# Mutating a nanobody against the RelE toxin of Methanosphaera

The target is the addiction module toxin RelE from Methanosphaera: MTYEVTMEKDLDKKLEEIQSVNFKEYTLFTKKVEQIQNYAPIMKNHRIHFNTFEKPLQDFKWVEVNDKILVFKLDTIKQEIHLCEYLPQEEVFE

The starting binder is a 113-residue nanobody: DVQLVESGGGLVQPGGSLRLSCAASESYLRGKAAAWYRQGPGEQRELVAVIFVSGFAIYADSVKGRFTISRDNAKNMVYLLMSNLRPEDTAVYYCNRYRGGPWGQGTQVTVSS

Predicted complex (target, then binder):
Amino acid sequence: MTYEVTMEKDLDKKLEEIQSVNFKEYTLFTKKVEQIQNYAPIMKNHRIHFNTFEKPLQDFKWVEVNDKILVFKLDTIKQEIHLCEYLPQEEVFE
Amino acid sequence: DVQLVESGGGLVQPGGSLRLSCAASESYLRGKAAAWYRQGPGEQRELVAVIFVSGFAIYADSVKGRFTISRDNAKNMVYLLMSNLRPEDTAVYYCNRYRGGPWGQGTQVTVSS
């Protein structure tokens, strides 16, 4: 079952700009989102784990894409993925 | 030489409010996610909130809805607006980059009747 994807309004605007000026980056971003959608329903059965922020922020997860990180929340009960932020890795992790 | 100066702490009654400020040397927070941490008596320092350069913020569940982190990138300042304070919020509050160091001296917040 495919998870529903929503996103922060400002992220949506950022992605529109990326789509217009760097289509390759946009394509890799959408492929990563599709991977998250495919992994979410089966991750317990296949020992698949997303990176999580440390306690007490463990509800937020992140993955690497395009030398950046995509921050998101995953609701396995409602089967929803909410995309929060997409930014260079050095802005967050040194 | 990195300098972090926290201010705005004090003694307040339960239900009160405080606004903490963090000043950092010119470039330390530029382009970096910033955070507030706190350390209660005999406890380890814990993350309270993170704010990204974009202004998107993440909060610990214990402060969500009561605290607001904000930043002024032009002034290289980070703030923590604390509302509806509780005794368990008593701690020394520190600002930094998310997962950064070194540390400032912090600012003491004491919530007591």
């Amino acid at each position: 079952m495919t998870y529903e994807v929503t996103m922060e309004k400002d992220l949506d605007k950022k992605l529109e700009e990326i789509q217009s000026v760097n289509f390759k980056e946009y394509t890799l971003f959408t492929k990563k989102v599709e991977q998250i959608q495919n992994y979410a329903p089966i991750m317990k059965n296949h020992r698949i784990h997303f990176n999580t922020f440390e306690k007490p922020l463990q509800d937020f997860k992140w993955v690497e894409v395009n030398d950046k990180i995509l921050v998101f929340k995953l609701d396995t009960i409602k089967q929803e993925i909410h995309l929060c932020e997409y930014l260079p890795q050095e802005e967050v992790f040194e | 030489d990195v300098q972090l100066v926290e201010s705005g702490g004090g003694l307040v009654q339960p239900g009160g409010s405080l606004r903490l400020s963090c000043a950092a040397s010119e470039s330390y927070l530029r382009g970096k996610a910033a955070a507030w941490y706190r350390q209660g008596p005999g406890e380890q320092r814990e993350l309270v909130a993170v704010i990204f350069v974009s202004g998107f913020a993440i909060y610990a569940d214990s402060v969500k809805g009561r605290f607001t982190i904000s930043r002024d990138n032009a002034k290289n300042m980070v703030y923590l607006l604390m509302s509806n304070l509780r005794p368990e919020d008593t701690a020394v509050y520190y600002c930094n980059r998310y997962r950064g160091g070194p540390w400032g001296q912090g600012t003491q917040v004491t919530v007591s009747s």

The site combines a hydrophobic patch, made up of target F53, P56, L57, F60, C84, L87, V92 and F93, with acidic residues that include E8 and E54 in loops, E85 on a strand, and E90 and E91 in a helix. The nanobody lays CDR2 across the patch, while CDR1 and CDR3 reach the helix and the framework leans on the loop around target P56. Numbering is sequential along each chain and follows no antibody scheme.

None of these binders has been made or tested, so all structures and binding effects are computed predictions. Each candidate carries one or two binder mutations and is compared with its parent, the best design up to that point.

## Y59I and Y98R

In CDR2, Y59 only grazes target L57. In CDR3, Y98 rests against target F53, E54 and V92 and hydrogen-bonds to E54. With Y59I and Y98R together, predicted binding goes up.

R98 stays against target F53 and V92, forms a salt bridge with E54 and hydrogen-bonds to the V92 backbone, while I59 makes no lasting contact. Nearby, CDR1 gives up its hydrogen bonds to target E90 and E91 and picks up E94. Pairing arginine with an acid is the likely benefit, although neither mutation is tried alone. Both are carried forward.

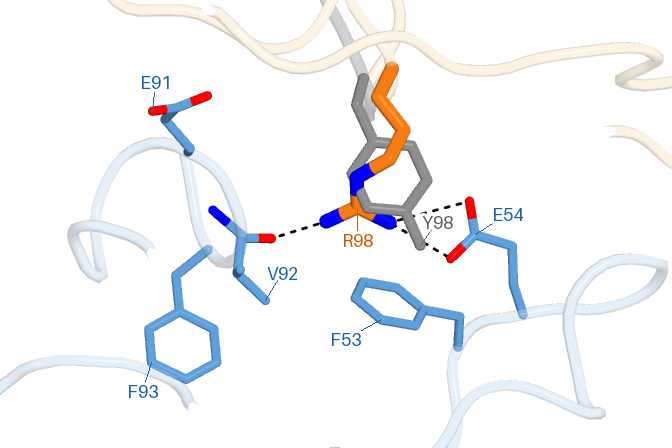
Y98R among target F53, E54, E91, V92 and F93, with the old side chain gray, the new one orange and the target's residues blue. These views use one predicted model apiece and draw its polar contacts as dashes; only those that persist from model to model count as bonds in the text.

## S54I

Consider S54I, which replaces a CDR2 serine that hydrogen-bonds to target E85. Relative to the parent, predicted affinity is sharply lowered.

This candidate cannot be placed reliably on the target, so its contacts are unknown. Isoleucine has no hydroxyl to offer the carboxylate, and its branched bulk may fit poorly here. The serine stays.

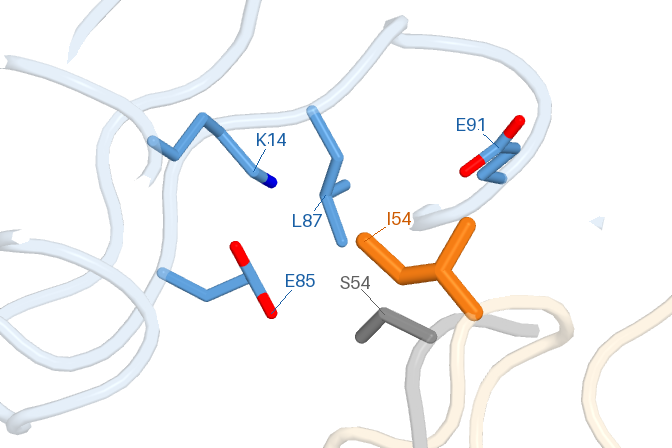
S54I with target K14, E85, L87 and E91.

## F52L

In the parent, F52 of CDR2 sits against target F53, L87 and E91. Once F52L is made, the modelled interaction is severely undermined.

Leucine keeps target L87 and touches E85 and V92 in place of F53 and E91. The hydrogen bonds from binder V53 to target E91 and from binder R98 to target V92 also go. The flat ring probably fills this space and seats the neighbouring residues in a way leucine cannot, and F52 is retained.

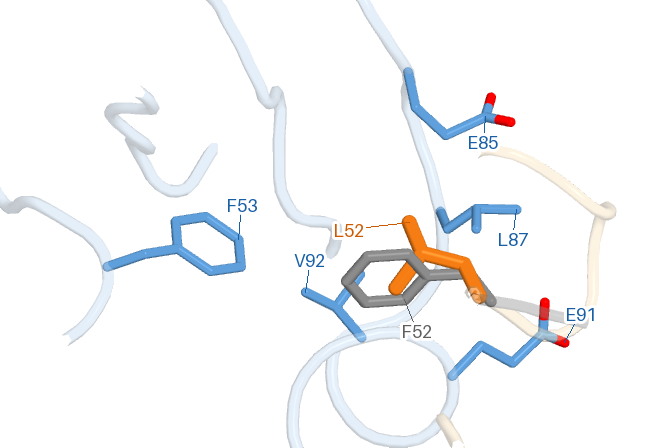
F52L with target F53, E85, L87, E91 and V92.

## G31Y and R99Q

G31 in CDR1 hardly reaches target E91, whereas R99 in CDR3 lies along target F93 and E94. Predicted binding by the G31Y and R99Q candidate trails that of the parent.

Y31 merely brushes target E90 and E91. Q99 touches target E94 and hydrogen-bonds to the backbone of V92 and F93. Losing a positive charge beside an acidic stretch may outweigh those new bonds, but the tyrosine could also be responsible. Neither is kept.

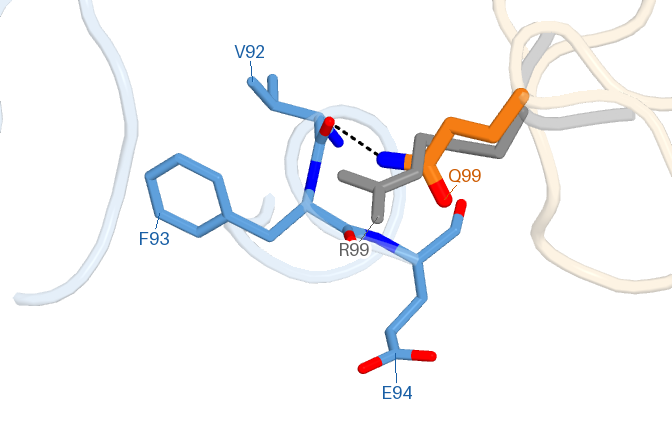
R99Q beside target V92, F93 and E94.

## V53S

V53 in CDR2 leans on target E91 and holds it through a backbone hydrogen bond. With V53S, computed binding stays put.

Serine preserves the backbone bond and replaces the packing with another hydrogen bond to target E91. This looks like an even trade, and the parent keeps valine.

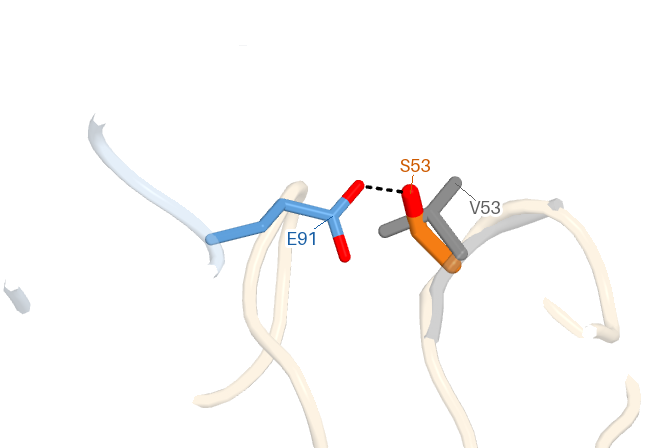
V53S beside target E91.

## F56Y

Consider F56Y, at a CDR2 position whose ring covers target F60, C84 and E85. Predicted affinity is raised relative to the parent.

Tyrosine keeps target C84 and E85 and reaches E8, though F60 drops out of contact in this model. The hydroxyl plausibly suits the boundary between hydrophobic and acidic surface, even though no new hydrogen bond appears. This candidate becomes the parent.

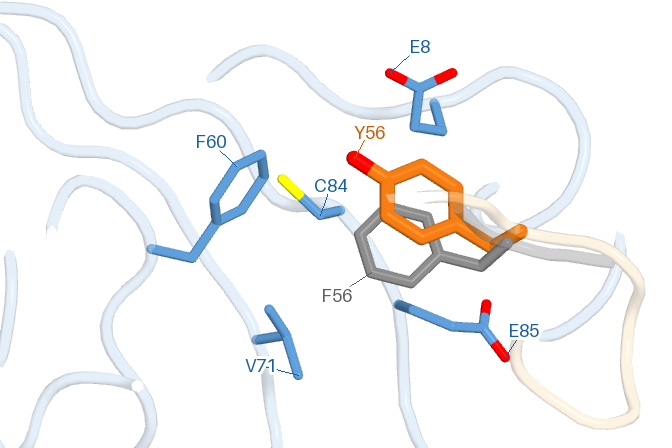
F56Y with target E8, F60, V71, C84 and E85.

## V53H

Binder V53 still has both its packing and its backbone hydrogen bond with target E91. Once V53H is made, the predicted interaction is weakened.

Histidine retains only the backbone bond. Valine and serine each offer target E91 a second interaction, so the larger ring seems to take up room without giving anything back. It is not adopted.

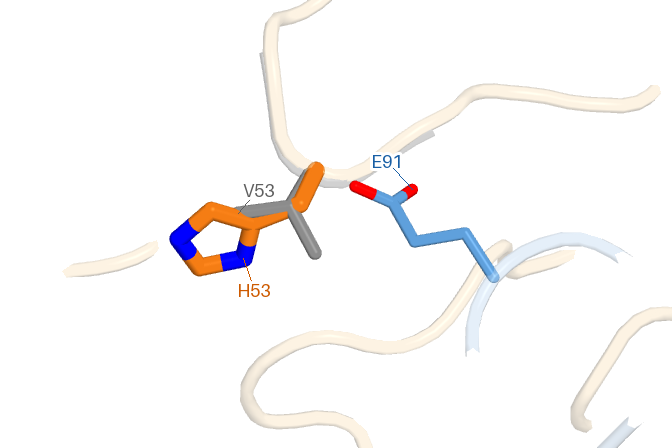
V53H beside target E91.

## I58M

I58 in CDR2 nestles against target L57 and F60. Modelled binding by the I58M candidate surpasses that of the parent.

Methionine holds both contacts and extends to target F53. A longer, unbranched side chain can presumably follow the hydrophobic patch further than isoleucine does. M58 passes into the new parent.

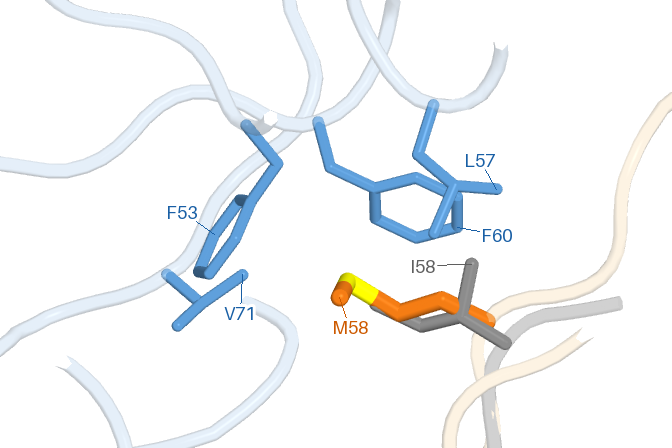
I58M with target F53, L57, F60 and V71.

## A33H

A33 in CDR1 makes only glancing contact with target E91. With A33H, predicted binding goes down.

H33 hydrogen-bonds to the backbone of target E91 and V92 and presses on V92, and CDR3 gains polar contacts too. However, binder F52 loses its packing against target E91, binder V53 its backbone bond to that residue, and binder L47 its contact with target P56. The added bulk may shift the nanobody, but the contacts alone do not explain the result. Alanine stays.

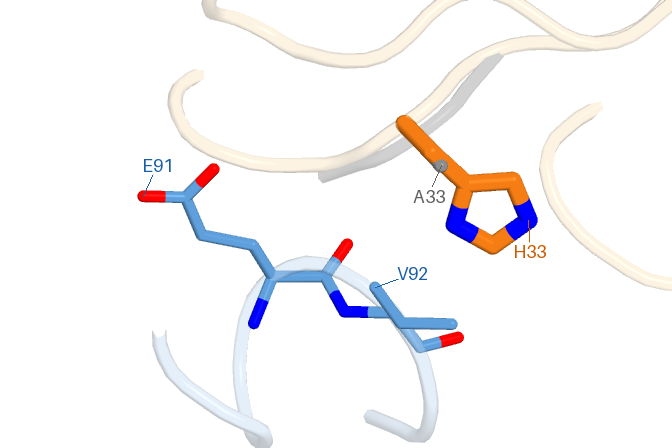
A33H beside target E91 and V92.

## K32Y

Consider K32Y, which replaces a CDR1 lysine that forms a salt bridge with target E94. Expected affinity is neither raised nor lowered to any real extent.

Tyrosine lies against target E94, and binder A33 gains a backbone hydrogen bond with target E91. Binder F52 meanwhile exchanges target F53 and E91 for E85. Either the salt bridge is worth little or the new contacts make up for it. The parent is unchanged.

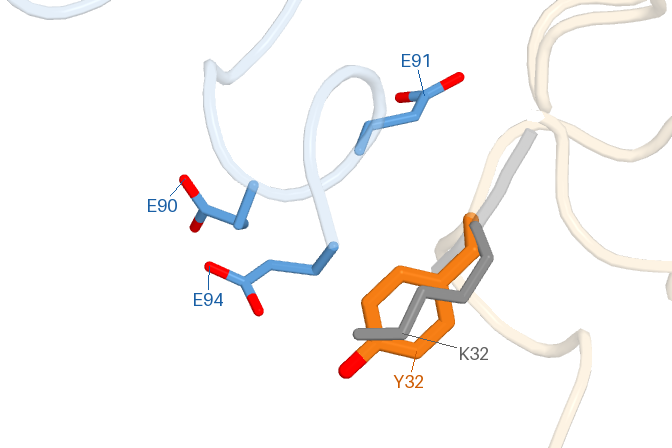
K32Y with target E90, E91 and E94.

## F52V and Y56F

Binder F52 contacts target F53, L87 and E91, and in the current parent Y56 spans target E8, F60, C84 and E85. Once F52V and Y56F are made, the computed interaction is greatly weakened.

V52 touches only target E91 and V92, and F56 meets target V71, C84 and E85. Binder V53 lets go of target E91, and binder K32 loses its salt bridge. Shrinking one ring and removing a favourable hydroxyl from the other probably both contribute. Neither mutation is kept.

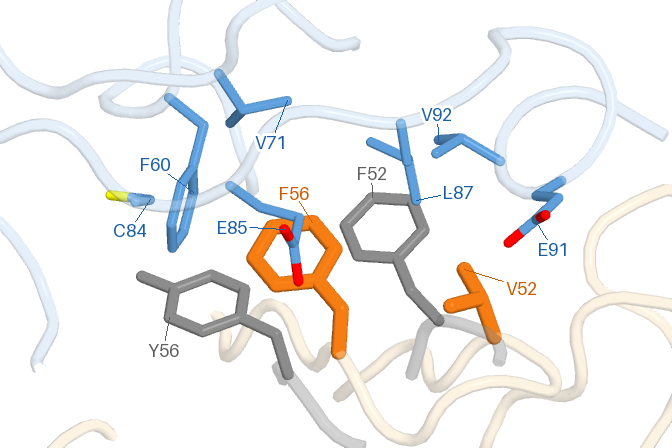
Y56F and F52V with target F60, V71, C84, E85, L87, E91 and V92.

## Y56V

The ring of binder Y56 lies across target E8, F60, C84 and E85. Predicted binding by the Y56V candidate falls far behind that of the parent.

Valine scarcely reaches target E85 and misses the rest, and binder K32, L47 and V50 each lose a contact as well. A short, branched side chain apparently cannot bridge the gap to this strand. Tyrosine remains.

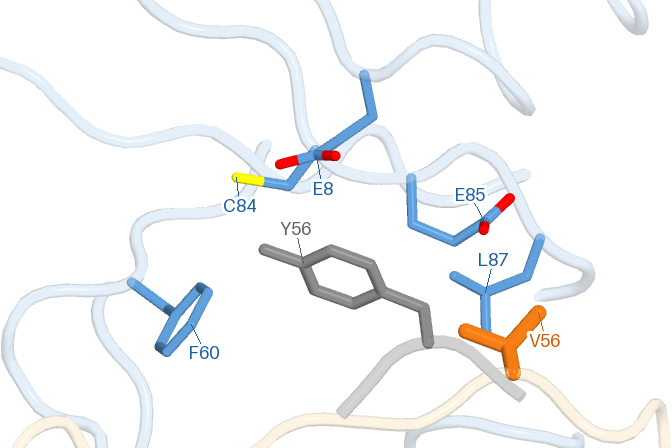
Y56V with target E8, F60, C84, E85 and L87.

## V53P and Y56R

Binder V53 packs and hydrogen-bonds with target E91, while binder Y56 covers target E8, F60, C84 and E85. With V53P and Y56R, predicted binding stays about where it is.

Proline still touches target E91 but has no amide hydrogen to donate, and the backbone bond disappears. R56 runs along target E8, L11 and E85, forming a salt bridge with E85 and a hydrogen bond to the K9 backbone, though it comes close to the positive K14. Arginine's reach and charge may substitute for the ring, but the two mutations could also be offsetting each other. The parent stands.

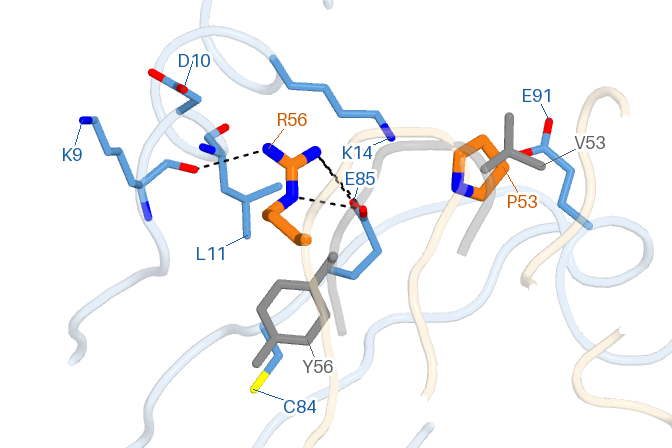
Y56R and V53P with target K9, D10, L11, K14, C84, E85 and E91.

## F52V and R99N

Consider F52V with R99N, replacing the ring that meets target F53, L87 and E91 and the arginine that lies on target F93 and E94. Relative to the parent, modelled affinity is lowered.

V52 retains only target L87, and N99 just skims target F93 and E94. Both shorter side chains seem to give up useful packing. CDR1 gains hydrogen bonds to the backbone of target E90 and E91, which may cushion the loss. The pair is dropped.

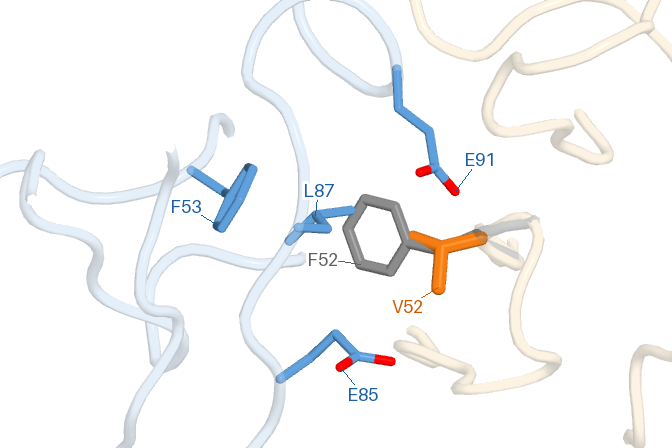
F52V with target F53, E85, L87 and E91.

## F52W and M58P

Binder F52 and M58 converge on target F53, with the first also touching target L87 and E91 and the second L57 and F60. Once F52W and M58P are made, the predicted interaction is badly undermined.

Tryptophan keeps the phenylalanine's partners and adds target V92. Proline no longer reaches target F53, and binder Y56 loses target E85. Proline may distort the CDR2 backbone, or the larger ring may crowd its neighbours; this candidate cannot separate the two. Neither goes forward.

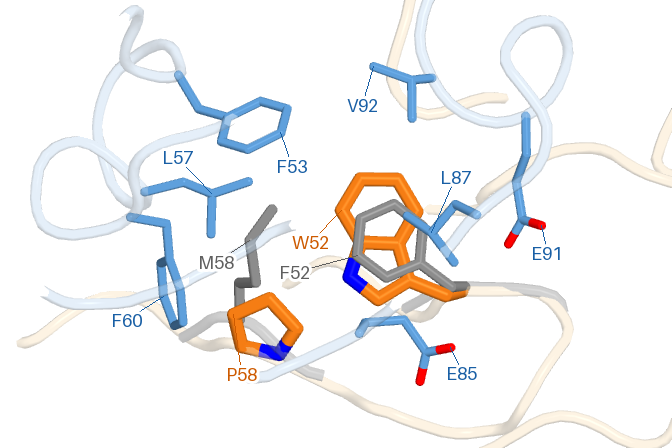
F52W and M58P with target F53, L57, F60, E85, L87, E91 and V92.

## F52L and Y56F

The parent's F52 rests on target F53, L87 and E91, and its Y56 on target E8, F60, C84 and E85. Computed binding by the F52L and Y56F candidate trails the parent by a wide margin.

F56 keeps all the tyrosine's partners, but L52 touches only target E85 and L87. The hydrogen bonds from binder V53 to target E91 and from binder R98 to target V92 vanish, as they do with F52L alone. That resemblance suggests leucine accounts for much of the loss, and the parent is retained.

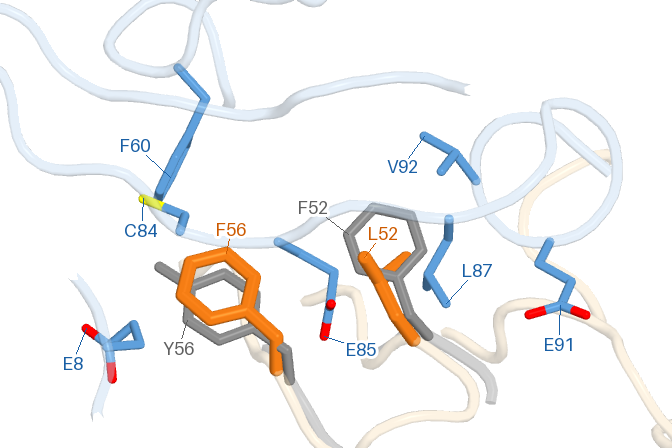
Y56F and F52L with target E8, F60, C84, E85, L87, E91 and V92.

## The design carrying F56Y, I58M, Y59I and Y98R

The best design overall is the one reached with I58M. Its interface is modelled with confidence, and it is predicted to bind far better than the starting nanobody.

Its sequence is: DVQLVESGGGLVQPGGSLRLSCAASESYLRGKAAAWYRQGPGEQRELVAVIFVSGYAMIADSVKGRFTISRDNAKNMVYLLMSNLRPEDTAVYYCNRRRGGPWGQGTQVTVSS

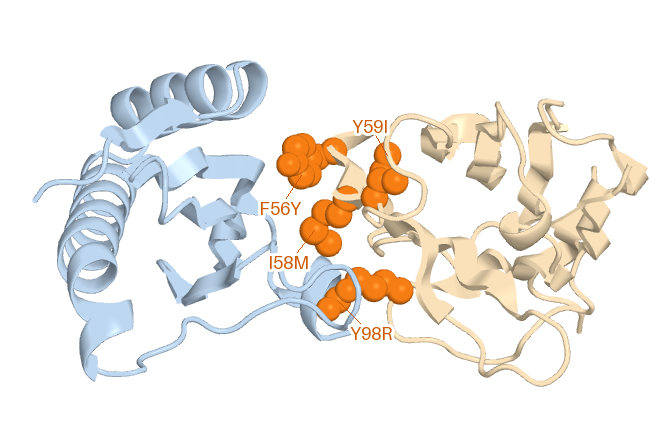
The whole final complex, with the target pale blue, the binder pale orange and the side chains changed by F56Y, I58M, Y59I and Y98R as orange spheres.

## What this target wants from a binder

The predictions favor a CDR2 that fills the hydrophobic patch, with phenylalanine at binder position 52 against target F53 and L87, and methionine at 58 across target F53, L57 and F60. Binder position 56 appears to need reach and to benefit from a polar tip. Tyrosine is preferred to phenylalanine there, and arginine holds level when accompanied by P53.

Around that core, they favor polar or positive partners for the target's acids: binder S54 for target E85, R98 for target E54, and R99 beside target E94. The evidence for both arginines comes only from paired mutations. There is some freedom at binder position 32, which accepts lysine or tyrosine, and at 53, which accepts valine or serine.

The predictions argue against replacing binder F52, since every candidate that does so fares worse. They also disfavor isoleucine at 54, valine at 56, histidine at 33 or 53, and proline at 58, at least alongside W52. Extra hydrogen bonds are no guarantee of better predicted binding, so judge each new contact against the packing or charge given up to make it.